Fitting a nanobody to an Imm33-like domain

A glutamate in a loop of our target, an Imm33-like domain-containing protein, meets the starting nanobody's CDR1, CDR3 and framework all at once. The rest of the site mixes aromatic and aliphatic side chains with charged, mostly acidic ones. All structures and outcomes here are computed, and no experiment backs them.

Target: MQEFIEEQKLLCEEFDSAYIKVNADDEVAIAVQTLDREPIVGIRKKVEAGSKVAWYIYGGELDEGEENLFEIVTITQLLEIFPDVMPYLALEEGFRFMIDQDDYEDVWKADS

Starting nanobody: QVQLVESGGGLVQAGGSLRLSCTASGRTDDIDLVAWFRQAPGKERDRVSAIAWEGRYIWYHDSVKGRFTISRDNAKNTVYLQMNSLKPEDTAVYYCAASGFDLDRPFAPSYYWGQGTQVTVSS

The predicted pose of the binder on its target:
Amino acid sequence: MQEFIEEQKLLCEEFDSAYIKVNADDEVAIAVQTLDREPIVGIRKKVEAGSKVAWYIYGGELDEGEENLFEIVTITQLLEIFPDVMPYLALEEGFRFMIDQDDYEDVWKADS
Amino acid sequence: QVQLVESGGGLVQAGGSLRLSCTASGRTDDIDLVAWFRQAPGKERDRVSAIAWEGRYIWYHDSVKGRFTISRDNAKNTVYLQMNSLKPEDTAVYYCAASGFDLDRPFAPSYYWGQGTQVTVSS
């Protein structure tokens, strides 16, 4: 957790985002079975009433029925599963990222 | 609720060029990534190239690097695949596919496929 804080702050500064602290018990939705696809996509959506999930993470092109592959995990669990996304998780609502295994990185705020 | 329409396919001699277009309509806000796939007779569908809808990510399969160029014009909701130095092995039905998330529904990934456009490269 603490090893990512500086990178998270630097990314927020670079892309003109507010810094949203990431806590170990925060939750993300992740389609673990798709993470061998490229690019890895992250989307920070507005948190709906009754939900604690802001980030949705998946790989490549999703297909019919693959919405069932998403699992809710804590940040602590995410560190064991796929820490590569950790630097981006402090970006504010509306941000998206795409990364791949070749250190490719793209970060932008979607039109709302 | 996105519709994708491909165009630009046809018959061309080896060494020639074609430009494919994929035009999106409907709820294009749900799109994050557009990819071109191709499927030759008796073969599985192969990923050719991909581009982020709003970001900068671009990817090419090794077999087309240096010959094909993907681009977009968001004012026209269109992704292009410029195919130069075409070879007979590029003959296939080319499909565009879009994926993303439904902005109005939680846990609602979205995906869409076009109908395909035939590219035939003759010797």
């Amino acid at each position: 957790m603490q090893e990512f804080i500086e990178e998270q702050k630097l990314l927020c500064e670079e892309f003109d985002s507010a810094y949203i602290k990431v806590n170990a018990d925060d939750e993300v939705a992740i389609a673990v079975q798709t993470l061998d696809r490229e690019p890895i996509v992250g989307i920070r959506k507005k948190v709906e009433a009754g939900s604690k999930v802001a980030w949705y993470i998946y790989g490549g092109e999703l297909d019919e029925g693959e919405e069932n592959l998403f699992e809710i995990v804590t940040i602590t669990q995410l560190l064991e599963i796929f820490p590569d996304v950790m630097p981006y998780l402090a970006l504010e609502e509306g941000f998206r990222f795409m990364i791949d295994q070749d250190d490719y990185e793209d970060v932008w705020k979607a039109d709302s | 609720q996105v519709q994708l329409v491909e165009s630009g396919g046809g018959l061309v001699q080896a060494g020639g060029s074609l430009r494919l277009s994929c035009t999106a309509s409907g709820r294009t806000d749900d799109i994050d990534l557009v990819a071109w796939f191709r499927q030759a007779p008796g073969k599985e569908r192969d990923r050719v190239s991909a581009i982020a809808w709003e970001g900068r990510y671009i990817w090419y399969h090794d077999s087309v690097k240096g010959r094909f160029t993907i681009s977009r014009d968001n004012a026209k909701n269109t992704v292009y695949l410029q195919m130069n130095s075409l070879k007979p092995e590029d003959t296939a039905v080319y499909y565009c596919a879009a994926s993303g998330f439904d902005l109005d529904r939680p846990f609602a990934p979205s995906y869409y496929w076009g109908q395909g456009t035939q590219v035939t490269v003759s010797s």

Numbering is sequential along each chain and follows no antibody scheme. That glutamate is target Glu61, which forms a salt bridge with binder Arg47. Each mutant is built on the template, the best binder so far, and compared with it.

1. How would Leu33Pro/Tyr111Leu change the interaction with the target? It is predicted to weaken it greatly. In the template, Leu33 of CDR1 rests against target Pro39, Glu61 and Met98, while Tyr111 of CDR3 lies along target Leu62, Asp63 and Glu64. The mutant cannot be placed reliably, and neither replacement can be blamed alone.

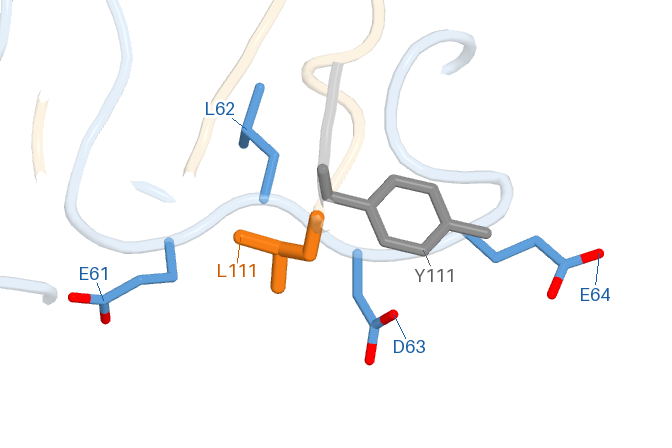
Tyr111Leu is overlaid on the template's pose, with the old side chain gray, the new one orange and target Glu61, Leu62, Asp63 and Glu64 blue. Each close-up shows one of several predicted models, with close polar atoms joined by dashes; some don't hold up in repeat predictions, and the text doesn't count them.

2. Does Leu33Tyr/Phe107Val make this a weaker binder? Yes, much weaker in the prediction. Phe107 of CDR3 contacts target Ala29, Tyr56, Phe70 and Ile72. Valine may be too short for that hydrophobic patch, and tyrosine too bulky for the leucine's place, but no dependable structure emerges to tell us.

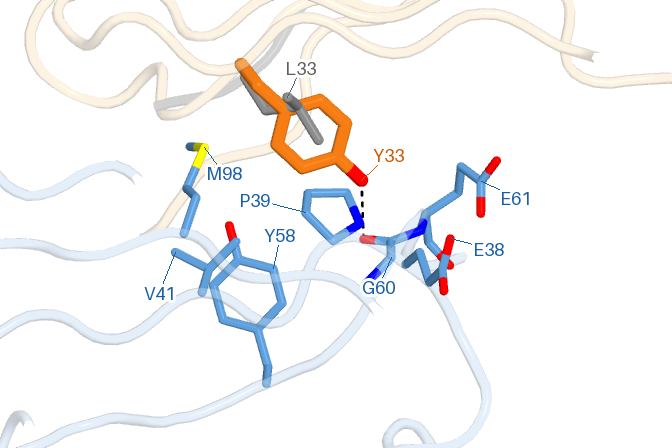
Leu33Tyr appears with target Pro39, Glu61 and Met98.

3. Is Glu54Gly/Phe101Leu good or bad for binding? Very bad, as modelled. Glu54 of CDR2 hydrogen-bonds to target Trp108, and Phe101 of CDR3 nestles among target Ile43, Tyr56, Tyr58 and Phe70. Both side chains shrink, plausibly giving up contact surface, though the mutant's placement is uncertain.

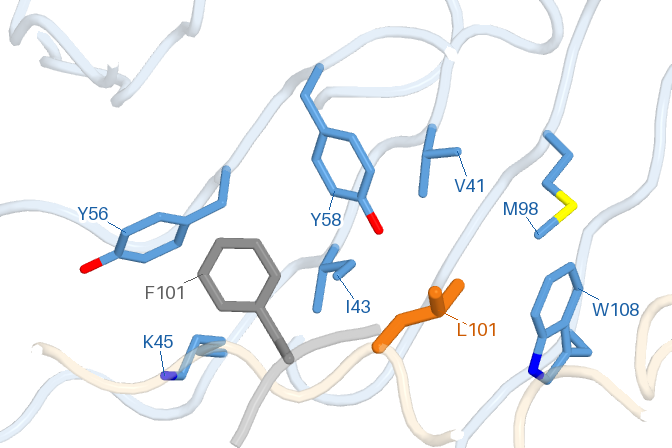
Phe101Leu is shown among target Ile43, Tyr56 and Tyr58.

4. How is the thermodynamic favourability of binding affected by Gly100Glu/Phe101Trp? It is predicted to drop steeply. Gly100 of CDR3 only grazes target Tyr58, beside the aromatic patch holding binder Phe101. No convincing complex results, perhaps because an added carboxylate and a larger ring overfill this space.

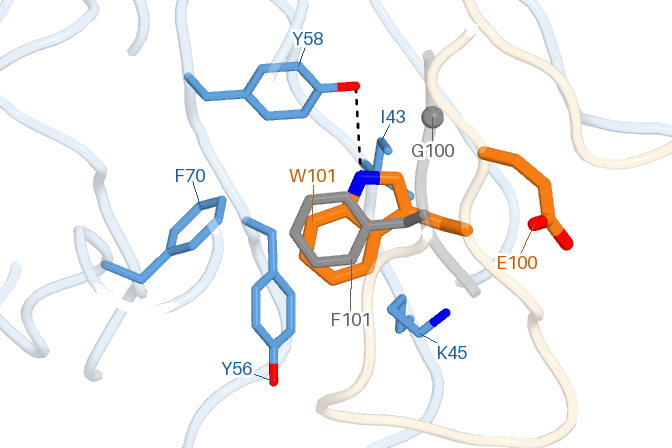
Gly100Glu/Phe101Trp appears with target Tyr56, Tyr58 and Phe70.

5. How would Gly55Ile change the interaction? It would weaken it, by the prediction. Gly55 of CDR2 just brushes target Asp106 and Trp108, and the mutant's contacts are unresolved. Glycine may matter here for its small size or for backbone angles that branched isoleucine resists.

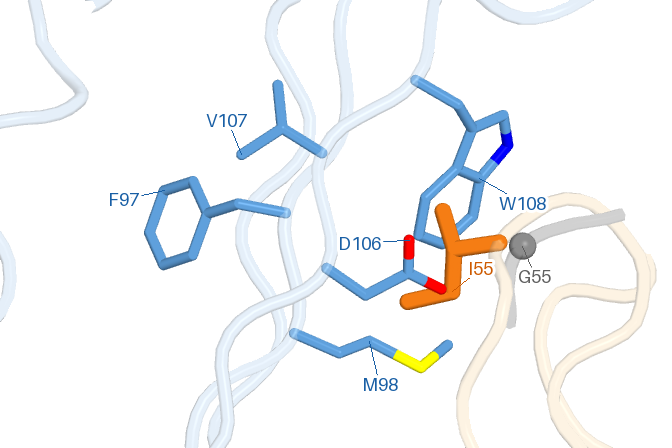
Gly55Ile is overlaid on the template's pose near target Asp106 and Trp108.

6. Does Ser99Lys/Phe107Tyr make the nanobody a weaker binder? Yes, far weaker, as computed. Ser99 of CDR3 touches target Glu61, so lysine might seem a natural partner, yet no trustworthy arrangement appears. Lysine may lack room, or the hydroxyl added at binder position 107 may suit its hydrophobic surroundings poorly.

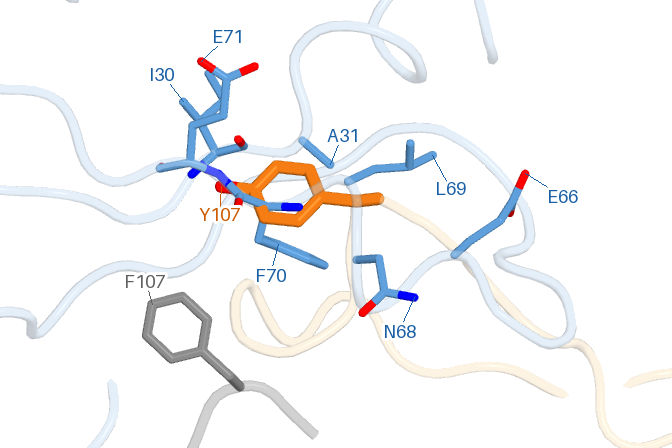
Phe107Tyr is overlaid on the template's pose near target Leu69, Phe70 and Glu71.

7. Is Leu33Tyr alone good or bad for binding? Bad, the prediction says. With no reliable fit for the mutant, we can only infer that the space by target Pro39, Glu61 and Met98 suits leucine better than a phenol ring. The loss is milder than in mutant 2, suggesting that Phe107Val did harm of its own.

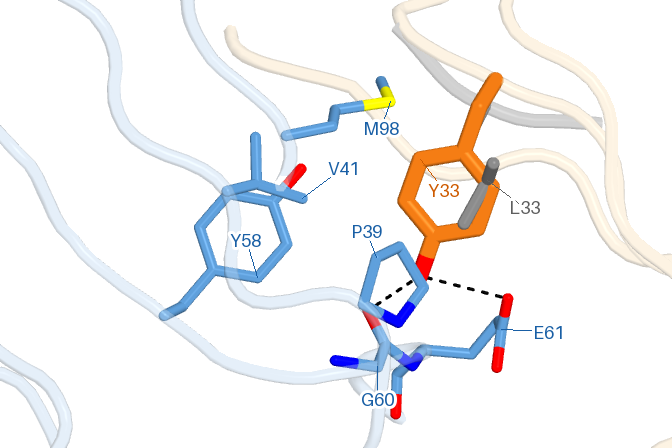
Leu33Tyr is shown beside target Pro39, Tyr58, Glu61 and Met98.

8. What does Leu33Phe/Tyr57Ile do to the favourability of binding? It falls sharply in the model, leaving no clear binding mode. Tyr57 of CDR2 spreads over target Pro39, Met98, Asp100 and Tyr104, with a backbone hydrogen bond to Asp106. Isoleucine probably covers less, while binder position 33 again receives a ring.

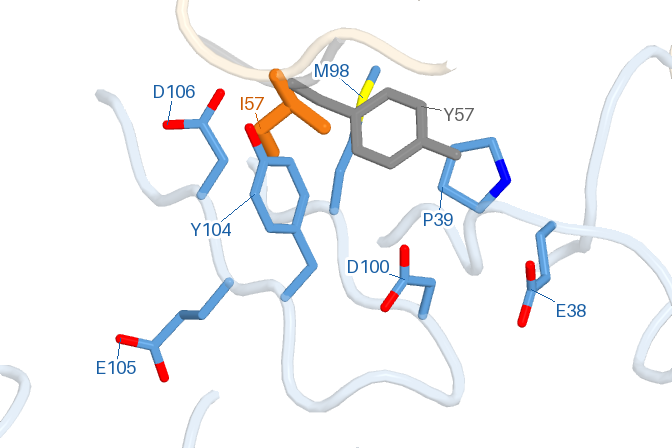
Tyr57Ile is overlaid on the template's pose among target Pro39, Met98, Asp100 and Tyr104.

9. How would Ile58Thr change the interaction? It is predicted to strengthen it, and this mutant becomes the template. Ile58 of CDR2 hardly reaches target Tyr104, and the smaller, polar threonine has no lasting target contact. Binder Pro106, however, gains a backbone hydrogen bond to target Tyr56, so the benefit is presumably indirect.

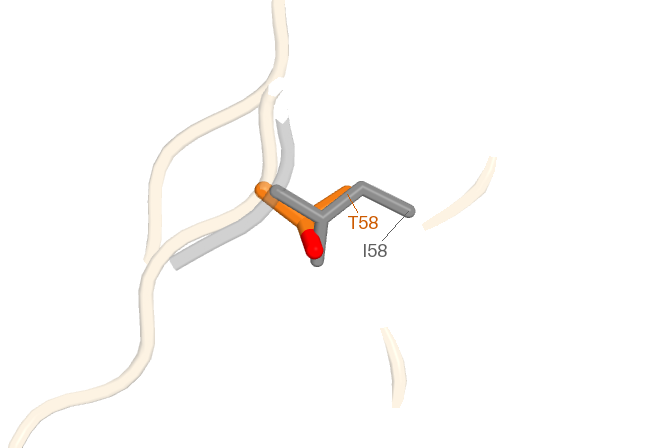
Ile58Thr is shown with no target residue close enough to draw.

10. Does Gly55Tyr/Pro109Lys make this a weaker binder? Yes, by a wide predicted margin. Pro109 of CDR3 leans on target Leu62, Glu67 and Phe70. The mutant finds no credible position, possibly because its loops lose both proline's rigidity and the freedom of glycine beside target Asp106 and Trp108.

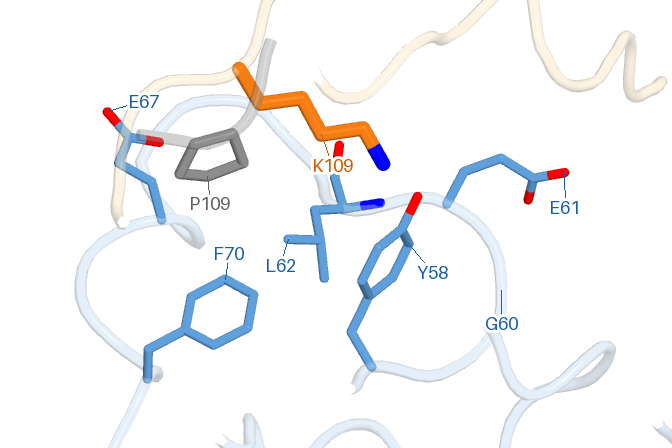
Pro109Lys appears with target Leu62, Glu67 and Phe70.

11. Is Glu54Gly by itself good or bad for binding? Bad, as computed. The glutamate lies against target Trp108, which glycine scarcely reaches, and the backbone hydrogen bond from binder Pro106 to target Tyr56 disappears. Either loss could explain the decline.

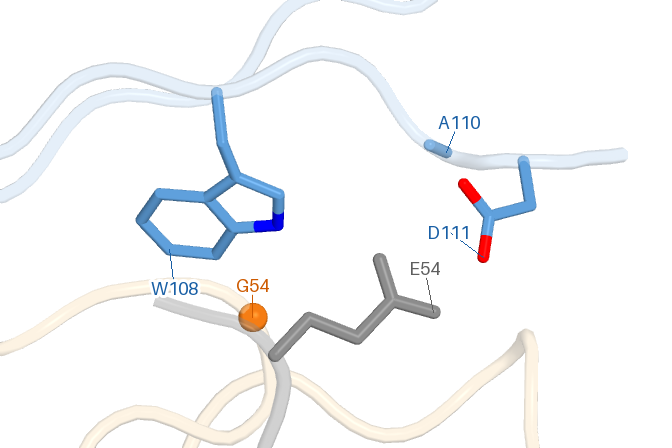
Glu54Gly is shown near target Trp108, Ala110 and Asp111.

12. How is the favourability of binding affected by Asp32Phe/Gly55Glu? It goes down in the prediction. Asp32 of CDR1 hydrogen-bonds to target Tyr58 and forms a salt bridge with Arg96; phenylalanine trades these for contact with target Val41, Met98 and Trp108. Binder Glu55 presses against target Asp106, a likely repulsion. Binder Ala52 and Glu54 also lose their packing, and Arg56 its backbone hydrogen bond to that aspartate.

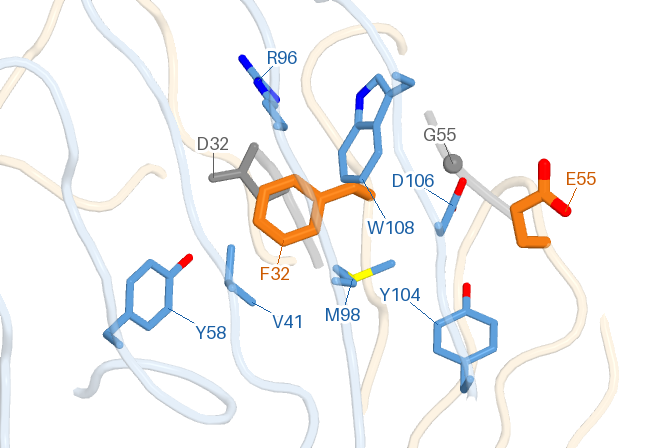
Asp32Phe/Gly55Glu appears with target Arg96, Met98, Asp106 and Trp108.

13. How would Arg56Ile/Phe107Trp change the interaction? It is expected to weaken it severely. Arg56 of CDR2 makes a salt bridge with target Asp106, which isoleucine cannot do. Tryptophan may also be too large where binder Phe107 meets target Tyr56, but the mutant's geometry remains unsettled.

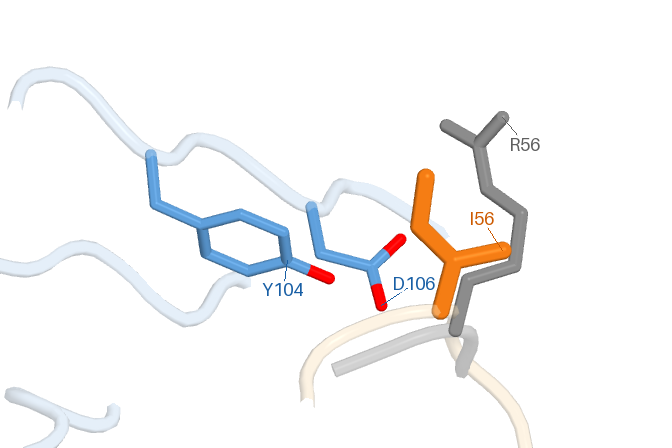
Arg56Ile is shown beside target Tyr104 and Asp106.

14. Does Phe101Met/Tyr111Arg make this a weaker binder? No, a stronger one in the prediction, and it becomes the template. Methionine keeps contact with target Tyr56 and Phe70 but leaves Ile43 and Tyr58. Where tyrosine followed the target loop from Leu62 to Gly65, arginine lies against Glu61 and forms a salt bridge with Asp63. Matching that acidic loop's charge is a plausible gain, though neither replacement is tested alone.

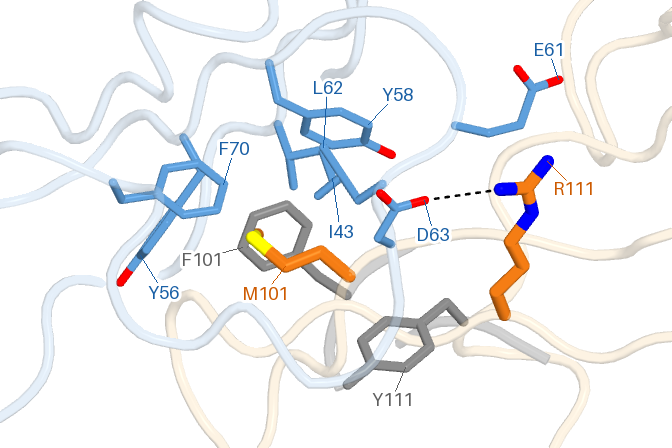
Phe101Met/Tyr111Arg appears with target Tyr56, Glu61, Asp63 and Phe70.

15. Is Asp32Pro/Ser99Leu good or bad for binding? Very bad, as modelled. Proline forfeits the hydrogen bond to target Tyr58 and the salt bridge to Arg96, merely skimming Tyr58 and Met98. Leucine gives up serine's contact with target Glu61 for a glancing one with Leu62. Polar partners seem to be abandoned for little in return.

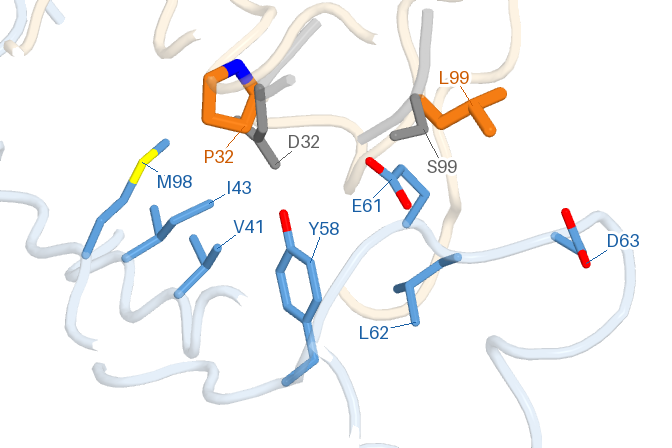
Asp32Pro/Ser99Leu is shown with target Tyr58, Glu61, Leu62 and Met98.

16. How is the favourability of binding affected by Asp32Glu/Glu54Gly? It is predicted to rise greatly, and both replacements are kept. Glu32 loses the hydrogen bond to target Tyr58 but retains the Arg96 salt bridge, laying its longer chain against Ile43 and Arg96. Gly54 sheds most contact with target Trp108, along with a hydrogen bond and a like-charge encounter at target Asp111. Binder Ala52 now meets that tryptophan, and Met101 reaches target Ile43. Since Glu54Gly alone hurt an earlier template, either Asp32Glu outweighs its cost or glycine suits the new context.

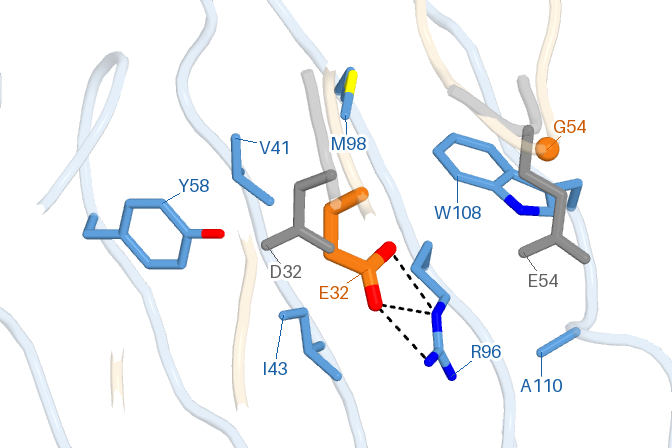
Asp32Glu/Glu54Gly appears with target Ile43, Arg96 and Trp108.

The best design is therefore Asp32Glu/Glu54Gly/Ile58Thr/Phe101Met/Tyr111Arg, confidently modelled and predicted to bind far better than the starting nanobody.

Final nanobody: QVQLVESGGGLVQAGGSLRLSCTASGRTDDIELVAWFRQAPGKERDRVSAIAWGGRYTWYHDSVKGRFTISRDNAKNTVYLQMNSLKPEDTAVYYCAASGMDLDRPFAPSRYWGQGTQVTVSS

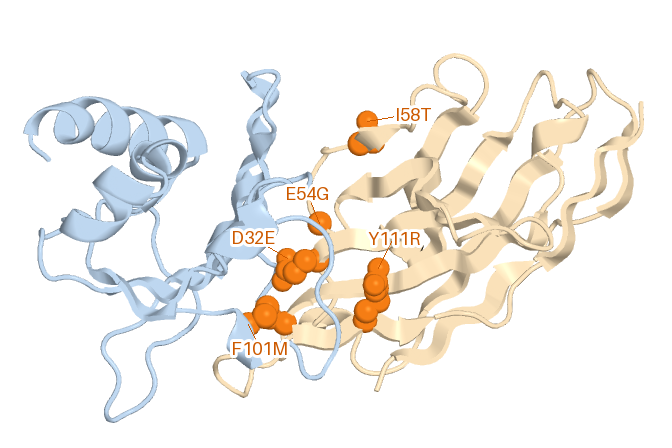
The whole final complex shows the target in pale blue, the binder in pale orange and the side chains that differ from the start as orange spheres.

So what does this target want? The predictions favour complementary charges: binder Glu32 for target Arg96, and binder Arg47, Arg56 and Arg111 for target Glu61, Asp106 and Asp63, respectively. They also favour closely fitted hydrophobic and aromatic groups, with binder Leu33 and Tyr57 over target Pro39 and Met98, and binder Met101, Phe107 and Pro109 around target Phe70. Threonine is preferred to isoleucine at binder position 58, while Gly54 is supported only in combination.

The predictions discourage rings at binder position 33, replacing Gly55 and removing the acid at 32. On the less direct evidence of paired replacements, they also favour keeping binder positions 99 and 100 small and leaving Phe107 in place.